Mutating a nanobody against a response regulator domain

The nanobody covered a mostly helical surface of a response regulatory domain-containing protein from Pseudomonadota. A methionine-rich hydrophobic patch lay between a cluster of acidic side chains and a loop ending in arginines.

Target sequence: MTRPVVLVIEDEPIMRMMAFDLVEDVGFEAVEASSADDAVRLLEARPDIRIVFSDIDLGVGMDGLKLARAIRDRWPPVEIVMTSGKVRPGAHDLPVRGRFFEKPYRRDEVTAALLELAA

Starting nanobody: ELQLVESGGGLVQAGGSLTVSCAASGFTISDYSMGWSRQAPGKERELVAYIKPSGKTRYEDTVKGRFTISRDNAKNTLYLQMNSLKPEDTAMYYCARPSPYYVGVAYWGQGTQVTVSG

Modelled complex:
């Protein structure tokens, strides 16, 4: 009966807090990062993270697509949900089993995906 | 009609205190998550404080312990009390109502300017 742990990765503070709130409202534990580097540190420190919920558009540094590939390589069991307000990635750009939502994304649709991925 | 009107901004000395207000009309603020954001010149808006319908609050790390978000449901008004102000707190402060349906801000106020001089 361990609550799923979801790492929220978003450099924009308002969206980060709202995504964090959505994860908690689902009943899961939320951990947050504002950059790809912070996200990697948390993944190394928290082996109980089961889902990464990340913006593709992470500003300066490694973008979210590169981060998602690194996560799939280094933490294969971790499920990945990606969001973006800019360019929809092509099918070959998403990691295997990755989910994608365009911004603005609906709370009910993301809630359903998180519940499915944690099941 | 739905409106968010901020007030109470002004010039304050570093180390001082100031409270900004957001009068809401067209909806009941206790039914929604509400937040305060700020935008300094040349920077993106950043959330500083957030209050859920339950009354649970969250704060950005740089303001934690100095700022307090609250609401007066009888007046339908959101507040941000800012203590120990620093020049880095200088910004336009905005009241925000997140959407209950999608992740994002549904409504913004016009903003109130807070200027902290050293």
């Amino acid at each position: 009966m361990t609550r799923p742990v979801v790492l929220v990765i978003e450099d924009e503070p308002i969206m980060r807090m709202m995504a964090f709130d959505l994860v908690e409202d689902v009943g899961f534990e939320a951990v947050e990062a504002s950059s790809a580097d912070d996200a990697v540190r948390l993944l190394e420190a928290r082996p109980d993270i089961r889902i990464v919920f990340s913006d593709i558009d992470l500003g300066v540094g490694m973008d979210g697509l590169k981060l998602a590939r690194a996560i799939r390589d280094r933490w294969p069991p971790v499920e990945i949900v990606m969001t973006s307000g800019k360019v929809r990635p092509g099918a070959h750009d998403l990691p295997v089993r990755g989910r994608f939502f365009e911004k603005p994304y609906r709370r009910d649709e993301v809630t359903a995906a998180l519940l499915e991925l944690a099941a | 009609e739905l409106q968010l009107v901020e007030s109470g901004g002004g010039l304050v000395q570093a180390g001082g205190s100031l409270t900004v207000s957001c009068a809401a009309s067209g909806f009941t603020i206790s039914d929604y998550s509400m937040g305060w954001s700020r935008q300094a010149p040349g920077k993106e808006r950043e959330l500083v404080a957030y209050i859920k319908p339950s009354g649970k609050t969250r704060y950005e790390d740089t303001v934690k312990g100095r700022f307090t978000i609250s609401r007066d449901n009888a007046k339908n008004t959101l507040y941000l009390q800012m203590n120990s102000l620093k020049p880095e707190d200088t910004a336009m402060y905005y009241c925000a109502r997140p959407s209950p349906y999608y992740v994002g801000v549904a409504y913004w106020g016009q903003g109130t300017q807070v200027t902290v001089s050293g």

Every structure and binding effect described here was computed, and none was measured. Residues are numbered sequentially along each chain, without an antibody scheme. Each step mutated the template, meaning the best binder so far, and only improvements were carried forward.

Step 1 was Val103→Tyr in CDR3. The valine touched target Met15, Met18 and Tyr105, and shared a backbone hydrogen bond with Tyr105. The model said the mutation weakened the interface. Tyrosine kept those contacts, reached target Ala19 and Lys103, and hydrogen-bonded to the Met15 backbone, but binder Glu46 and Val105 lost their contacts. The ring may have fitted only by displacing the binder.

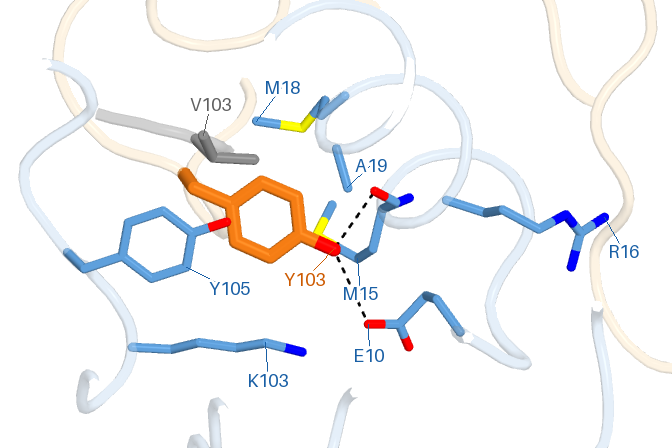
Val103→Tyr, with the old side chain gray, the new one orange, and target residues including Met15, Met18 and Tyr105 blue. Here and below, any dashes link polar atoms that lie close in one sampled model; some don't hold up in repeat predictions, and the text doesn't count them.

Step 2, Pro98→Gly, replaced a CDR3 residue resting on target Met18. The predicted interface was about as good as the template's. Glycine made no steady contact, suggesting that the proline's packing was dispensable.

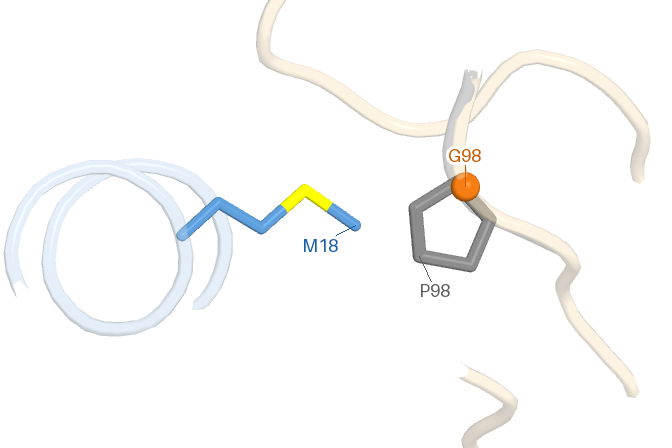
Pro98→Gly beside target Met18.

Step 3, Val103→Ala, shortened the side chain lying against target Met15, Met18 and Tyr105. Under this mutation, predicted binding was essentially unaffected. Alanine lost both methionines but kept the packing and backbone bond with Tyr105, so the main chain probably mattered more than valine's methyl groups.

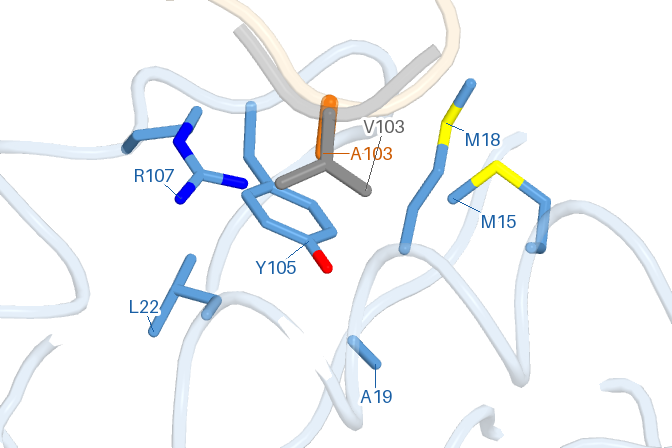
Val103→Ala with target Met15, Met18 and Tyr105.

Step 4, Pro98→Phe, put an aromatic ring where proline met target Met18. In the model, the interface stayed about as strong. Phenylalanine also touched Met18, while binder Val105 lost that contact, so the extra hydrophobic surface apparently brought no net benefit.

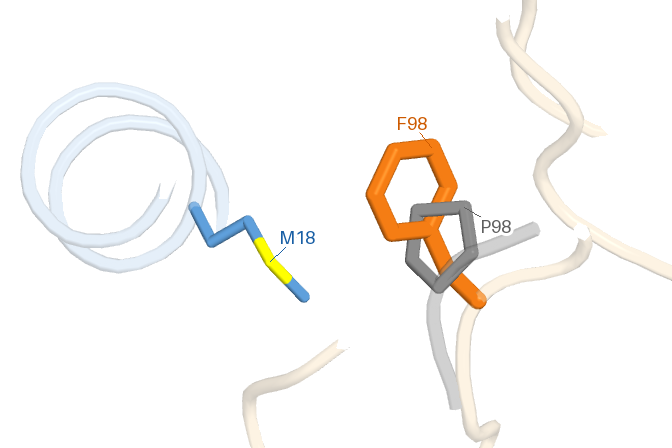
Pro98→Phe next to target Met18.

Step 5 was Lys56→Arg in CDR2, where lysine formed a salt bridge with target Glu24. The computed interface came out level with the template's. Arginine made the same bridge, and either positive group seemed to serve.

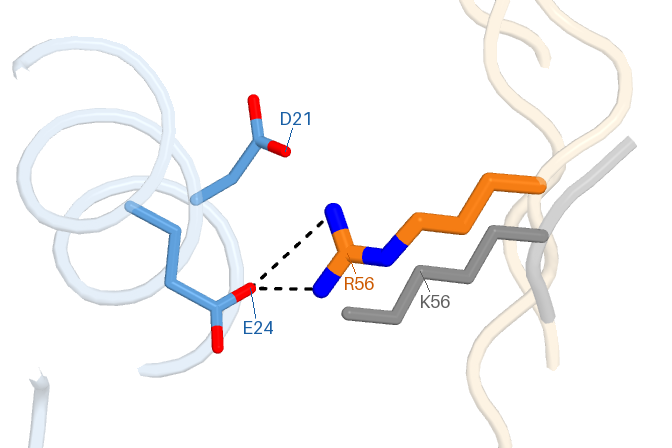
Lys56→Arg with target Asp21 and Glu24.

Step 6, Tyr50→Lys, changed a CDR2 residue that leaned on target Met17 and Asp21 and hydrogen-bonded to the latter. Binding was predicted to stay much the same. Lysine formed a salt bridge with Asp21, a gain perhaps offset by the lost packing and the nearby positive charge of target Arg107.

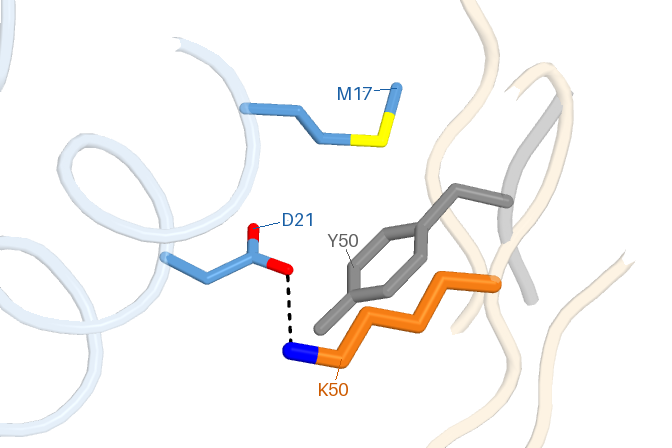
Tyr50→Lys with target Met17 and Asp21.

Step 7 was Val103→Pro, at the valine that contacted target Met15 and Met18 and paired backbones with target Tyr105. The model indicated a weaker interface. Proline touched target Met18, Tyr105 and Arg107, but the backbone bond and the Met15 contact were gone. Proline has no amide hydrogen to donate, which likely explained why it fared worse than alanine.

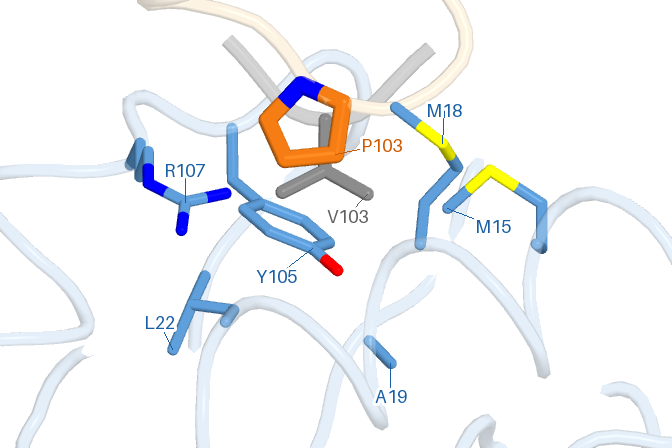
Val103→Pro among target Met15, Met18, Tyr105 and Arg107.

Step 8, Ile29→Phe, altered a CDR1 residue with no steady target contact. The modelled interface was roughly equal to the template's. Phenylalanine made no steady contact either, presumably lying too far away to matter.

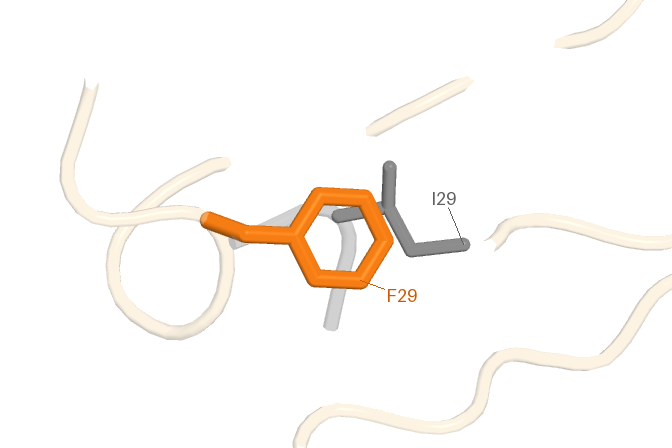
Ile29→Phe, with no target residue near enough to draw.

Step 9 was Pro100→Glu in CDR3, where proline only grazed target Arg107. Expected binding hardly changed. Glutamate also just brushed Arg107 and formed no salt bridge, so proximity to an opposite charge was apparently not enough.

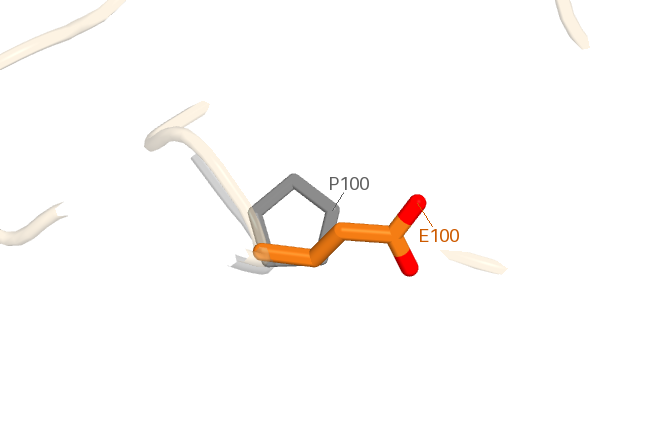
Pro100→Glu, with no target residue in drawing range.

Step 10, Tyr101→Phe, removed the hydroxyl from a CDR3 residue whose backbone hydrogen-bonded to that of target Arg107. The model showed little effect on the interface. The bond persisted, and the hydroxyl appeared unnecessary.

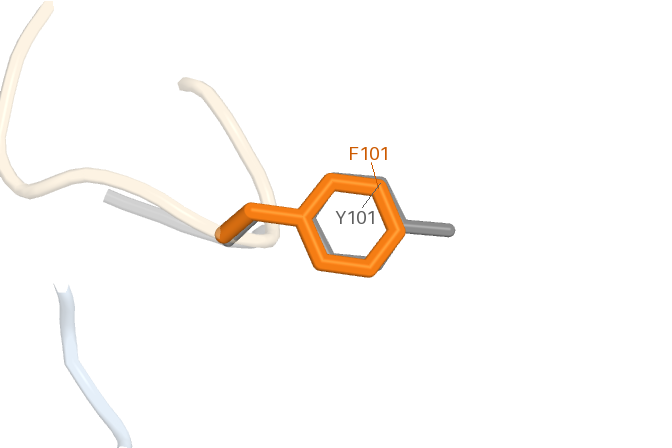
Tyr101→Phe, with no target residue close enough to show.

Step 11, Tyr101→Arg, placed a charge on the same backbone partner of target Arg107. The predicted interface was better than the template's, and the mutation was kept. Arginine preserved the backbone bond but sat near target Arg106, a like charge. Binder Val105 moved from target Met18 to Pro104, and binder Glu46 left target Pro13. Binder Tyr102 gained target Tyr105, as it had in several neutral steps. These contacts did not clearly explain the improvement.

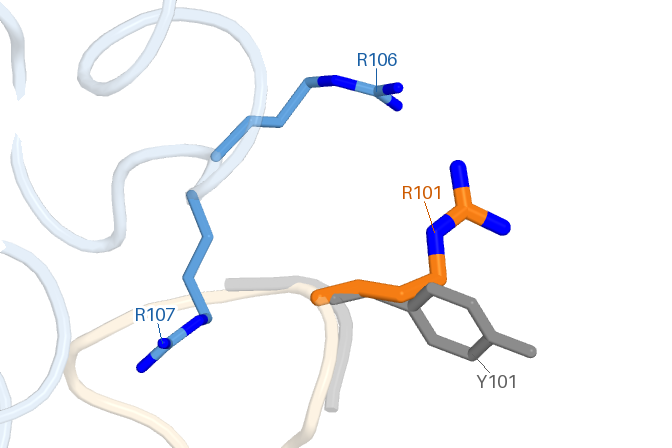
Tyr101→Arg beside target Arg106 and Arg107.

Step 12, Tyr50→Trp, was made on the Arg101 template, where tyrosine lay against target Met17 and Asp21 and hydrogen-bonded to Asp21. With this mutation, predicted binding was better, and it too was carried forward. Tryptophan retained only the Met17 contact. Its broader ring may have covered the flexible methionine well enough to outweigh the lost bond.

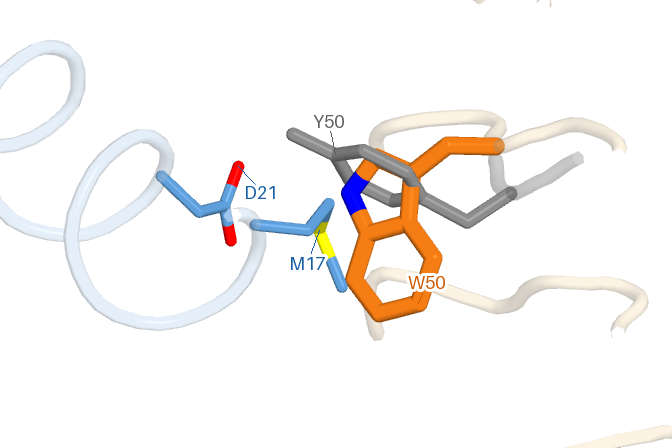
Tyr50→Trp with target Met17 and Asp21.

Step 13, Arg101→Lys, revisited the residue bonded to the backbone of target Arg107. According to the model, the interface held about steady, so arginine stayed. Lysine kept the bond and likewise lay near target Arg106. The tie hinted that positive charge helped here, possibly through long-range attraction to a target that is acidic overall.

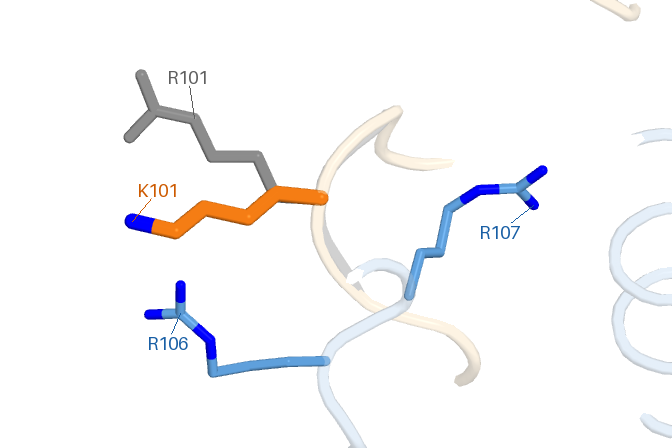
Arg101→Lys near target Arg106 and Arg107.

Step 14 was Gly104→Met in CDR3, where glycine skimmed target Met15, Met18 and Pro104. The computed interface was comparable to the template's. Methionine settled against Pro104 while other contacts were reshuffled: binder Trp50 and Val105 gained target Met18, for example, and binder Pro98 lost it. The gains and losses plausibly cancelled.

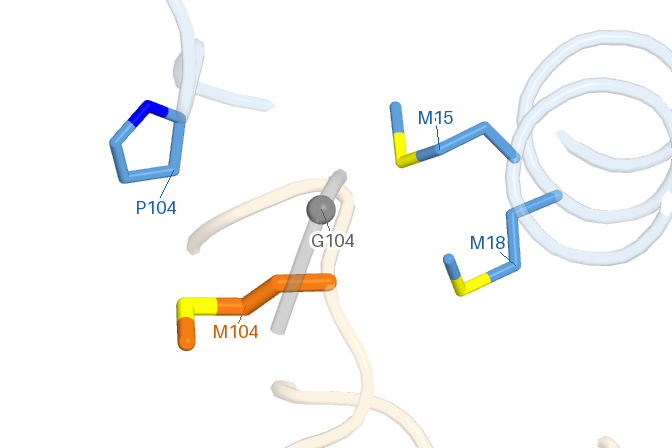
Gly104→Met with target Met15, Met18 and Pro104.

Step 15, Ala106→Val, enlarged a CDR3 residue that had no steady target contact. Binding was predicted to improve, and the mutation joined the template. Valine reached target Met18, probably extending hydrophobic cover of the helix. CDR2 may also have contributed: Trp50 gained a hydrogen bond to target Asp21, while binder Lys52 exchanged its salt bridge to that aspartate for packing.

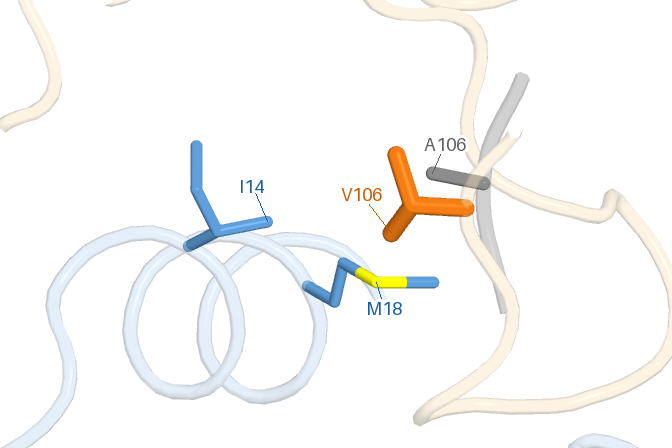
Ala106→Val beside target Ile14 and Met18.

Step 16 was Val103→Phe, with the valine still touching target Met15, Met18 and Tyr105 and bonded to the Tyr105 backbone. The model said this weakened the interface greatly, and valine stayed. Phenylalanine kept those contacts and added target Ala19 and Lys103, but binder Tyr102 came away from target Pro104 and Tyr105. As with tyrosine, a bulky ring seemed to win contacts at the expense of other binder residues.

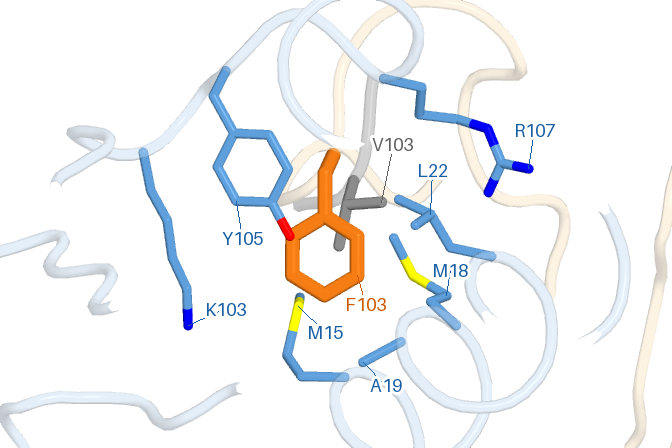
Val103→Phe among target Met15, Met18, Ala19, Lys103 and Tyr105.

The best design was Tyr50→Trp/Tyr101→Arg/Ala106→Val. It was predicted to bind far better than the starting nanobody, and its interface was modelled with confidence.

Final sequence: ELQLVESGGGLVQAGGSLTVSCAASGFTISDYSMGWSRQAPGKERELVAWIKPSGKTRYEDTVKGRFTISRDNAKNTLYLQMNSLKPEDTAMYYCARPSPRYVGVVYWGQGTQVTVSG

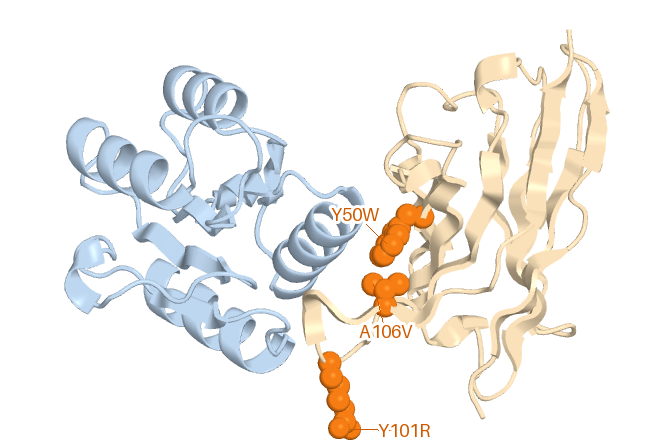
The final complex, with the target pale blue, the binder pale orange, and the Tyr50→Trp/Tyr101→Arg/Ala106→Val side chains as orange spheres.

Overall, the predictions favored hydrophobic cover of the target helix, with binder Trp50 on target Met17 and binder Val106 on target Met18. Framework Leu47 and Trp108 covered target Ile14. At the acidic edge, binder Lys52 paired with target Glu24 and Asp25, and binder Arg58 with target Glu32. Those four binder residues were never mutated, so their contributions remained untested.

Along the target loop, the predictions favored backbone pairing of binder positions 101 and 103 with target Arg107 and Tyr105, respectively. Position 101 did best with arginine or lysine, and position 103 with a small residue able to donate a backbone hydrogen bond, such as valine or alanine. The mutations tried at binder positions 29, 56, 98, 100 and 104 made little predicted difference. The residues to avoid were proline at 103, which lost the backbone bond, and aromatic rings there, which touched more of the target yet lowered predicted binding.